Editing a minibinder against a putative N-acetyltransferase

The target, a putative N-acetyltransferase from Pseudomonadota: MSLEIRIATSTDAFEACSVLRRSIVECCSLDHRDDPAILEAWLGNKTPQMVACWFASPTNFSLVAVEQGAVVGVGLLTRAGKLALCYLLPEAQGRGAGKALVEGLEAQAREWGIKALQLHSTASSQAFFVKQGYVEAGNVRSPYGVETIFCWKQIDPAGIASGDPKRKRFCNCNSA

The starting binder, 65 residues long: MDKEKLSEEELLDIMQYFNEQFFDLTEAIAAHGGKNKGLIEEADAYKEAFNKFDVVYRRRFVKNR

In silico complex, binder last:
Amino acid sequence: MSLEIRIATSTDAFEACSVLRRSIVECCSLDHRDDPAILEAWLGNKTPQMVACWFASPTNFSLVAVEQGAVVGVGLLTRAGKLALCYLLPEAQGRGAGKALVEGLEAQAREWGIKALQLHSTASSQAFFVKQGYVEAGNVRSPYGVETIFCWKQIDPAGIASGDPKRKRFCNCNSA
Amino acid sequence: MDKEKLSEEELLDIMQYFNEQFFDLTEAIAAHGGKNKGLIEEADAYKEAFNKFDVVYRRRFVKNR
Repeated sequence: MSLEIRIATSTDAFEACSVLRRSIVECCSLDHRDDPAILEAWLGNKTPQMVACWFASPTNFSLVAVEQGAVVGVGLLTRAGKLALCYLLPEAQGRGAGKALVEGLEAQAREWGIKALQLHSTASSQAFFVKQGYVEAGNVRSPYGVETIFCWKQIDPAGIASGDPKRKRFCNCNSA
Repeated sequence: MDKEKLSEEELLDIMQYFNEQFFDLTEAIAAHGGKNKGLIEEADAYKEAFNKFDVVYRRRFVKNR
């Protein structure tokens, strides 16, 4: 599999917008349940013009996943520590593209000094984010009518410190 | 507020706030059928505010080309 993760630019906007819209329609049916009002609201700000603006903003870090010259995935991190987009085409799932996007966004979060990432997961993406180490912390209703799951993850720039806090015997000598 | 005296992080924080407000309003506009003039005007104000700060940010902190 020839997977590339690279920084998104405004020239990716049309193709990336298509990925967002297809992924919402085809991969998020648990969330929208084909309700036309939910779909219209969710897709309403997913336009090539909006995507180009998101990619150009200095407050965002955006990645695309590319397979064989085609954009198959889109990821976006804000400097507030929100993982705001993580979408794949249905045919690109299950091959590590989603994990690679998340890892790239987390690496940038470390560069920015962000200690914790947050996101609002769809029901469709919940298992994926739990597998990536995100912790669920409650439900939040989106403006477009979807019940989302607030999730967070500690980003450790130096790695996890040695020692389990519950292991007193490990800490009673000079070990780390 | 004097945009010329703000730090890079202060500018980006303010721009992030405007960008979040703009994004949320675009979702609200879509959820209400795309024709609510009050929401559209408010979204445009945040977009305009963001753009004014972005011009200053790019001039001060992005390499000249």

The binder lays its first helix across a mixed surface. At one end, binder Asp13 and Glu20 form salt bridges with target Arg79 and Lys82, while binder Leu12 and Met15 rest against target Pro58. Further along, binder Phe22 and Phe23 meet the hydrophobic target residues Met50 and Trp54. The second helix adds contacts around target Ala56 and Pro58.

All structures here are computed, and each edit's effect is inferred from a predicted interface rather than measured. Every trial modifies the running best, which at first is the starting binder.

What happens with Thr26Val, at a first-helix threonine that hydrogen-bonds to target Asn45 and touches Met50? The modelled interface deteriorates, and the variant cannot be placed reliably. Valine is about the size of threonine but has no hydroxyl, so a wholly nonpolar side chain may be a poor neighbour for the target's asparagine.

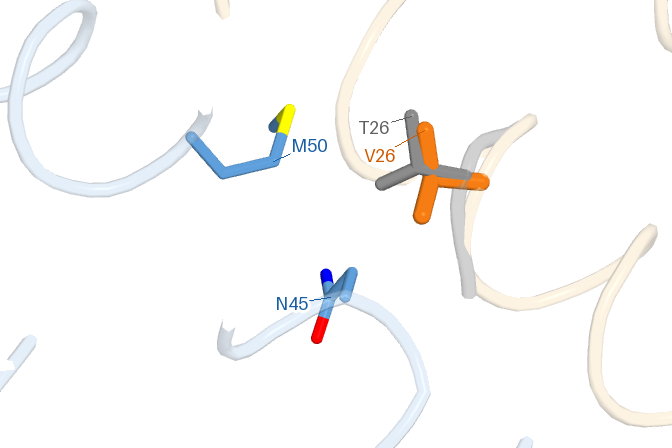
Thr26Val overlaid on the earlier pose, with the old side chain in gray, the new one in orange, and target Asn45 and Met50 in blue. Throughout, dashed lines are the polar contacts of just the one model drawn; only those that persist from model to model count as bonds in the text.

How does Phe50Leu fare, given that this second-helix ring only grazes target Ser57, Pro58 and Thr59? Predicted affinity is lower, and the binding position becomes uncertain. Such light contacts hardly explain the loss, though the ring might help hold the binder's helices together.

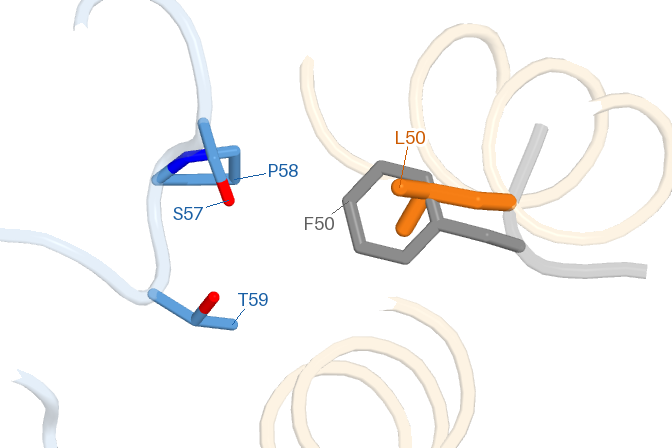
Phe50Leu beside target Ser57, Pro58 and Thr59.

What comes of pairing Leu12Val with Ala30Ile? Binder Leu12 lies against target Pro58 and Arg79, and Ala30 against target Ala41 and Gly44. The pair is predicted to impair binding severely, leaving no dependable arrangement. Valine may fall short of leucine's partners, or isoleucine may crowd a close approach to the target, but this trial cannot separate the two.

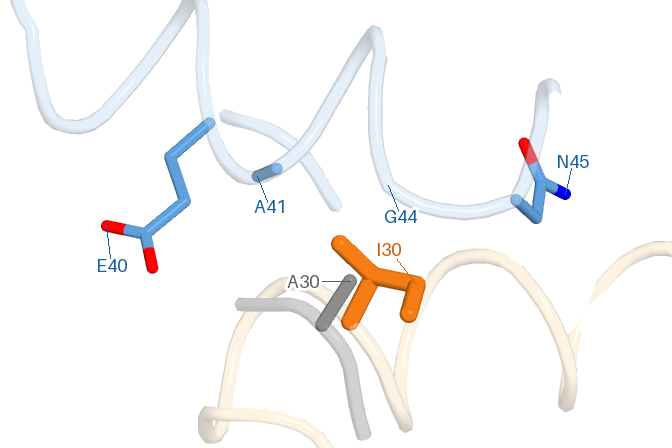
Ala30Ile with target Glu40, Ala41, Gly44 and Asn45.

How does the binder respond to Leu12Asp, Gln16Tyr, Glu27Leu and Arg58Thr together? Leu12 touches target Pro58 and Arg79, Gln16 hydrogen-bonds to target Thr59, Glu27 rests on target Pro143 and Tyr144, and Arg58 hydrogen-bonds to the backbone of target Ala56. The set is predicted to be harmful, and no clear complex emerges. Charging a packing residue and replacing hydrogen-bonding groups could both contribute.

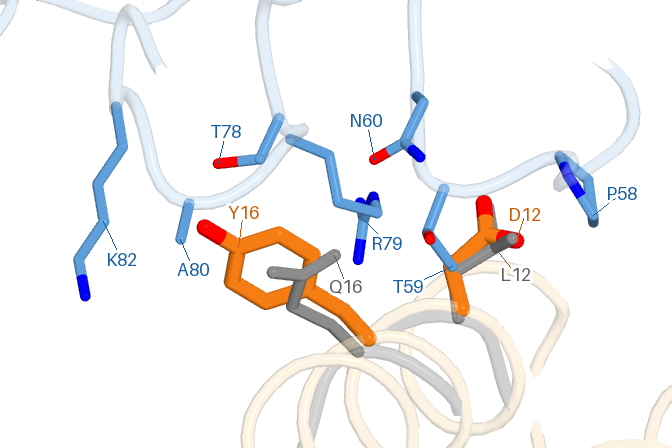
Gln16Tyr and Leu12Asp overlaid on the earlier pose, near target Pro58, Thr59 and Arg79.

What does Ala30Lys do where the binder's small methyl group meets target Ala41 and Gly44? Predicted affinity is far lower, and the binder finds no well-defined position. Alanine and glycine let helices approach closely, so there is probably too little room for lysine, even with the acidic target Glu40 nearby.

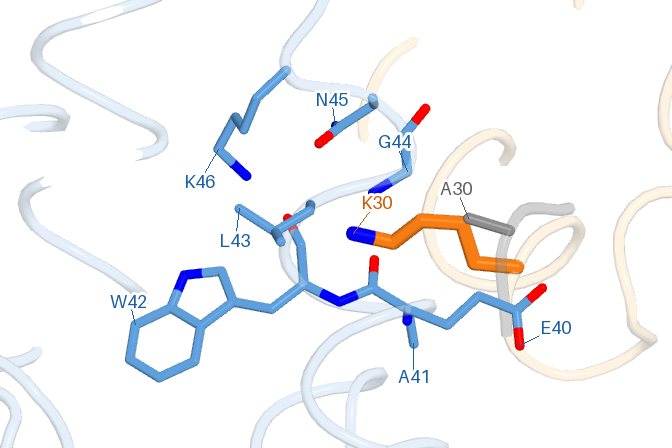
Ala30Lys overlaid on the earlier pose, near target Glu40, Ala41 and Gly44.

What follows from Glu27Gln, which removes the charge from a binder residue lying on target Pro143 and Tyr144? The modelled interface improves, and the edit enters the running best. Gln27 hydrogen-bonds to target Asn45 and Lys46, although binder Glu20 loses its salt bridge to target Lys82. An amide can donate hydrogen bonds as well as accept them, which may suit this polar patch better than a carboxylate.

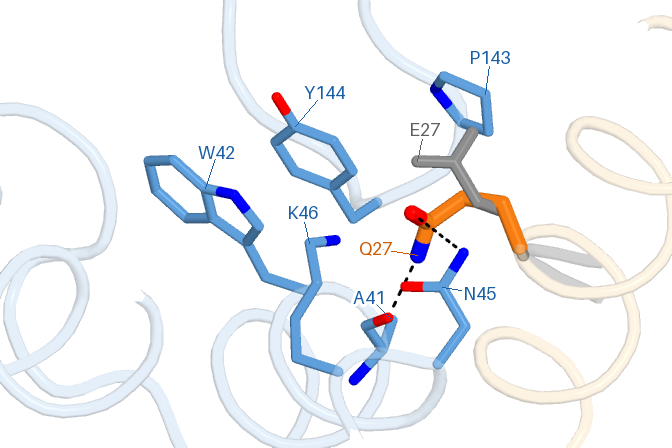
Glu27Gln among target Asn45, Lys46, Pro143 and Tyr144.

What about the opposite swap, Gln16Glu, at the binder glutamine that hydrogen-bonds to target Thr59? Predicted affinity is about the same, so the edit is not kept. Glu16 preserves that bond and also touches target Ala80. The two side chains have nearly the same shape and both accept hydrogen bonds, which probably makes them interchangeable here.

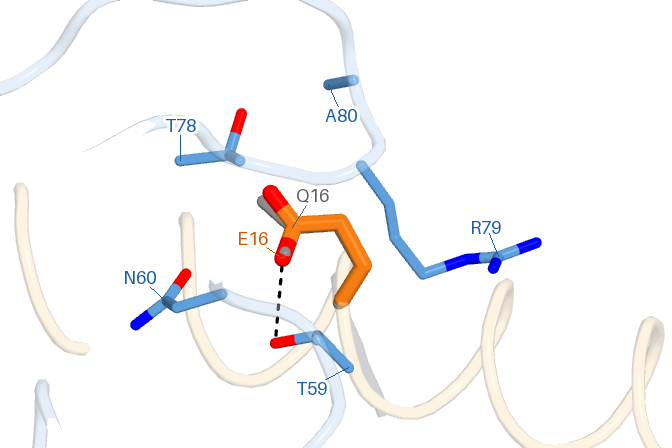
Gln16Glu beside target Thr59, Arg79 and Ala80.

How does Gln16Ser fare, shortening that same partner of target Thr59? It is predicted to be harmless but brings no gain, and Gln16 stays. Serine touches target Thr59 and Arg79 without making the hydrogen bond, which suggests that this bond is dispensable.

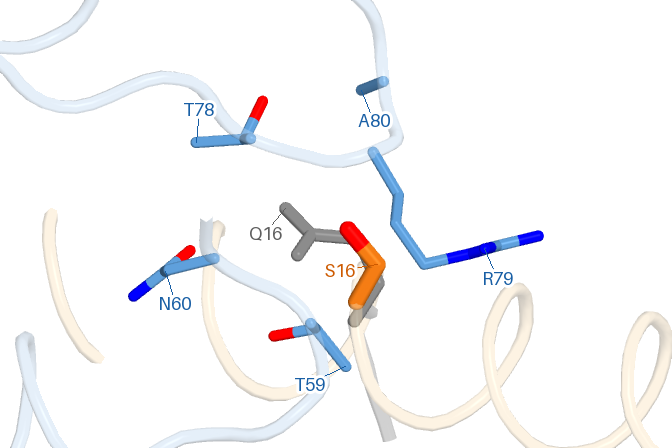
Gln16Ser beside target Thr59 and Arg79.

What is the result of combining Phe23Leu, Thr26Asn, Ala30Met and Tyr57Ile? Binder Phe23 meets target Trp54, Thr26 meets target Asn45 and Met50, Ala30 sits by target Ala41 and Gly44, and Tyr57 leans on target Pro58. The modelled interface deteriorates sharply, with no trustworthy placement. Removing aromatic rings may cost packing, and methionine may crowd position 30, but no edit is tested alone.

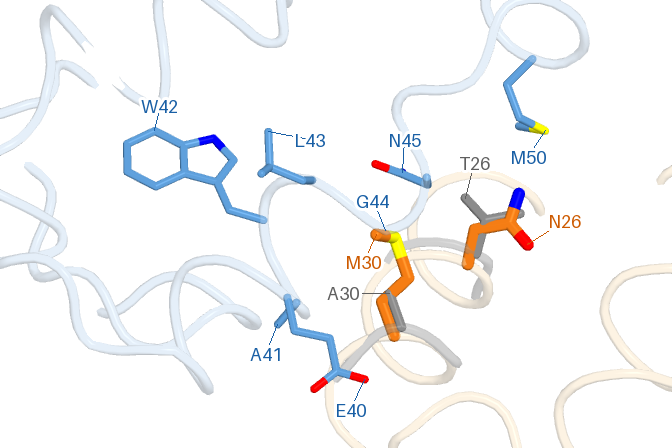
Ala30Met and Thr26Asn overlaid on the earlier pose, near target Ala41, Gly44, Asn45 and Met50.

What does Asn19Phe do at a first-helix position that only brushes target Ser57, Thr59 and Asn60? It is predicted to boost binding and is carried forward. The new ring settles against target Cys53, Trp54 and Ser57. It probably covers hydrophobic surface that the small, polar asparagine leaves unused, extending the patch formed by binder Phe22 and Phe23. Residues three or four apart share a helix face, so these rings can all point toward the target.

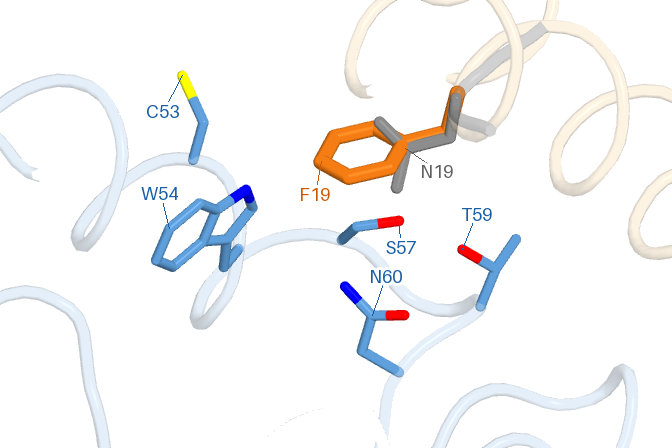
Asn19Phe with target Cys53, Trp54 and Ser57.

What happens when Arg58Tyr replaces the second-helix arginine that hydrogen-bonds to the backbone of target Ala56? The edit is predicted to diminish binding greatly. Tyrosine makes no lasting contact with the target. Its rigid ring presumably cannot deliver a donor to the backbone as the long, flexible arginine does.

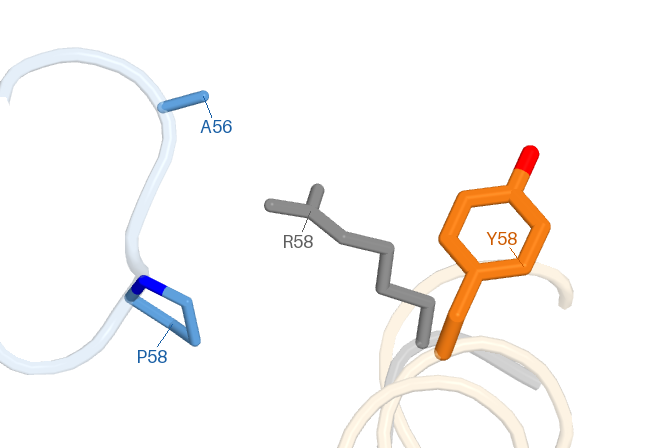
Arg58Tyr near target Ala56 and Pro58.

How do Gln16Glu and Ala28Val fare together? Binder Gln16 now touches target Ala80 as well as bonding to Thr59, while Ala28 has no regular partner on the target. Predicted affinity is higher, and both edits join the running best. Val28 reaches target Pro143, Glu16 adds contact with target Arg79, and binder Gln27 gains packing against target Asn45. Since Gln16Glu alone makes little difference in its earlier trial, valine's added nonpolar contact is a plausible cause, though that comparison lacks Phe19.

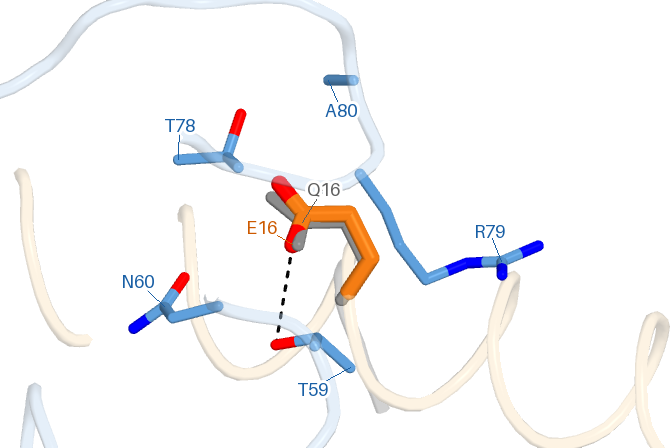
Gln16Glu with target Thr59, Arg79 and Ala80.

What follows from Phe22His, Thr26Ser, Gln27Glu and Arg58Glu? Binder Phe22 covers target Met50 and Cys53, and Thr26 bonds to target Asn45. Gln27 bonds to target Lys46 and the Ala41 backbone, and Arg58 to the backbone of target Ala56. The combination is predicted to be very harmful, and its placement is unreliable. Glutamate cannot donate a hydrogen bond to a backbone carbonyl, and histidine is more polar than phenylalanine, so several losses may add up.

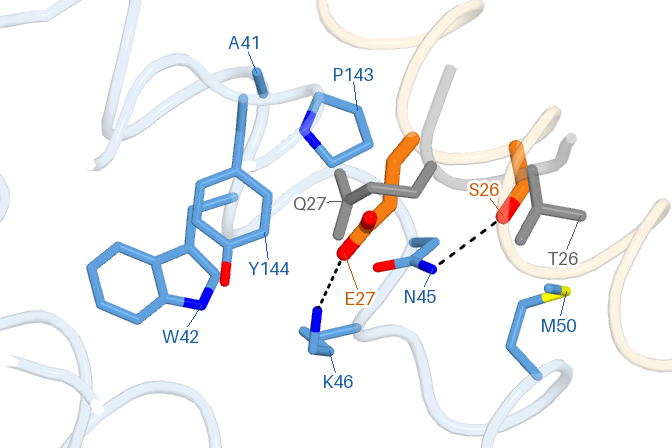
Gln27Glu and Thr26Ser among target Ala41, Asn45, Lys46 and Met50.

What does Arg58Phe do to the binder's link with the backbone of target Ala56? It is predicted to impair binding. Like tyrosine, phenylalanine finds no stable hold on the target. Its side chain has no hydrogen-bond donor, which supports the idea that this position depends on arginine's polar tip and reach.

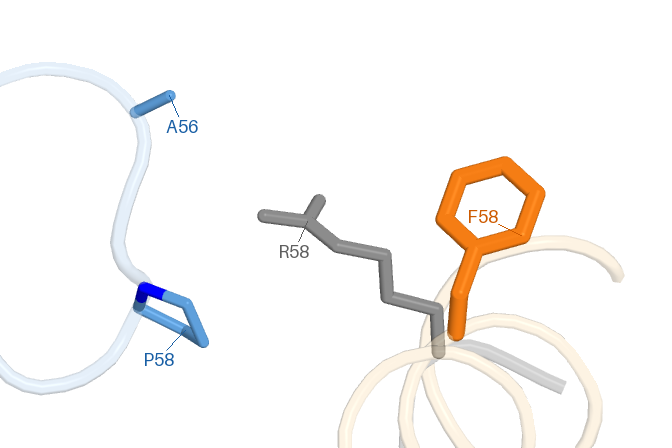
Arg58Phe near target Ala56 and Pro58.

How does the binder take Val28Trp with Phe50Thr, where Val28 touches target Pro143 and Phe50 now rests on target Ser57? The modelled interface deteriorates markedly. Neither new residue keeps a consistent target contact. Binder Leu12 loses target Pro58 while binder Asp54 gains it, and Glu16 trades its bond to target Thr59 for a salt bridge to Arg79 and a bond to the Ala80 backbone. The binder seems to shift, with the new polar contacts failing to repay the lost packing. Either edit could be responsible.

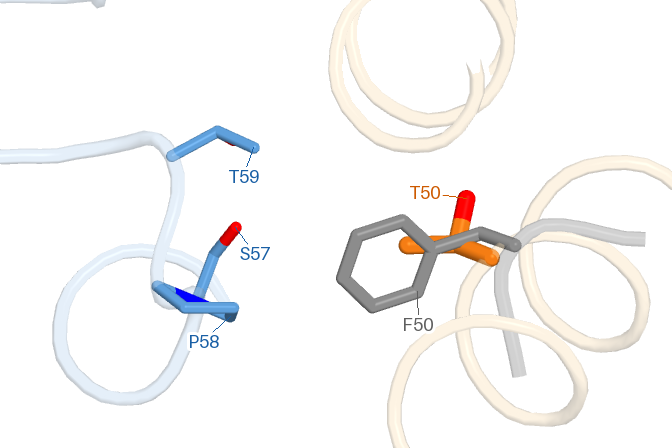
Phe50Thr beside target Ser57, Pro58 and Thr59.

What comes of Glu16Arg, reversing the charge of a binder residue that bonds to target Thr59 and touches Arg79 and Ala80? Predicted affinity is much lower, and no convincing complex forms. Glutamine, glutamate and serine are all tolerated here, so the likely trouble is a long, positive side chain close to target Arg79 and Lys82.

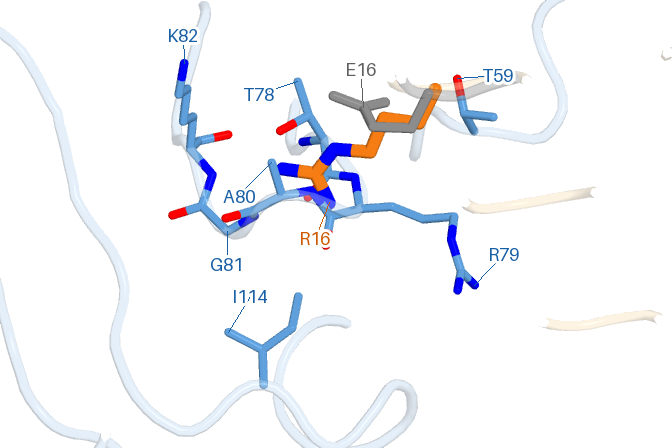
Glu16Arg overlaid on the earlier pose, near target Thr59, Arg79 and Lys82.

What happens with Glu8Lys, Gln21Arg, Thr26His and Asn36His? Of these binder residues, only Thr26 steadily engages the target, at Asn45 and Met50; Glu8 and Gln21 lie in the first helix and Asn36 in a loop. The set is predicted to be helpful, and all four edits are kept. His26 stays against target Met50 without bonding to Asn45, and the other three still make no regular contact. Binder Glu16 exchanges its bond to target Thr59 for a salt bridge with Arg79, while Gln27 loses its bond to target Ala41 and its packing on Asn45. Histidine may supply the polarity that valine lacks, but the contacts do not clearly explain the gain, and no single edit can be credited.

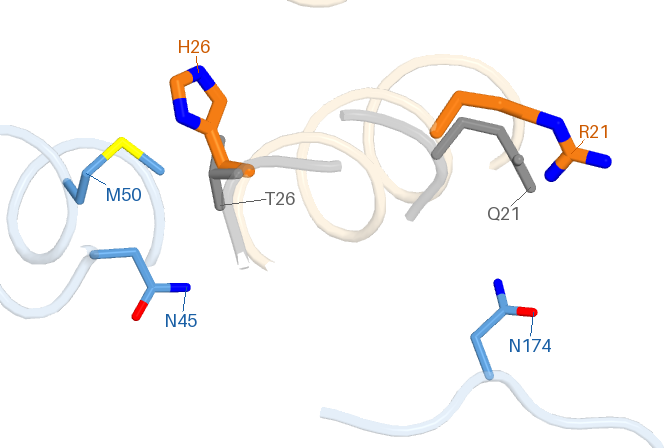
Thr26His and Gln21Arg with target Asn45, Met50 and Asn174.

The best design overall carries Glu8Lys, Gln16Glu, Asn19Phe, Gln21Arg, Thr26His, Glu27Gln, Ala28Val and Asn36His. Its interface is confidently modelled, and its predicted affinity is far higher than the starting binder's.

Its sequence: MDKEKLSKEELLDIMEYFFERFFDLHQVIAAHGGKHKGLIEEADAYKEAFNKFDVVYRRRFVKNR

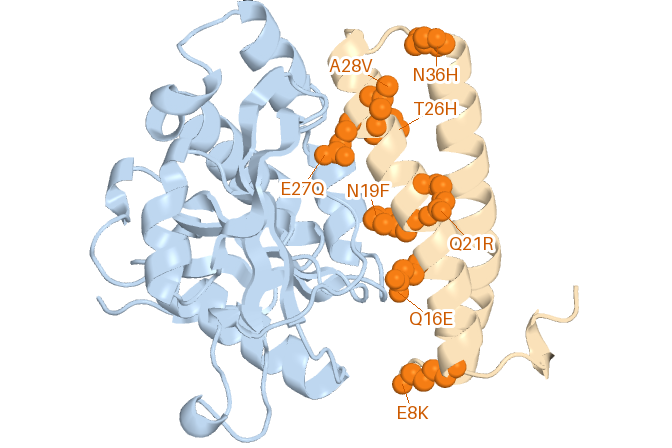
The whole final complex, with the target in pale blue, the binder in pale orange, and side chains that differ from the start as orange spheres.

Against this target, the predictions favor a helix with an aromatic centre: binder Phe19, Phe22 and Phe23 over target Met50, Cys53 and Trp54. Beside it, binder Leu12, Met15 and Tyr57 gather around target Pro58. On the second helix, they favor keeping Phe50 near target Ser57 and Arg58 bonded to the backbone of target Ala56.

At the basic end of the site, the favored design is acidic, with binder Glu9, Asp13 and Glu16 pairing with target Arg79, and Glu20 with target Lys82, although position 16 also accepts glutamine or serine. At the other end, the predictions favor neutral glutamine at binder position 27, a polar residue that can pack against target Met50 at 26, and small alanine at 30, facing target Gly44. Valine at 28 arrives in a helpful pair, though its contact with target Pro143 does not persist in the final model.

The predictions argue against arginine at binder position 16, valine at 26, bulky side chains at 30, smaller replacements for Phe50, and aromatic rings in place of Arg58.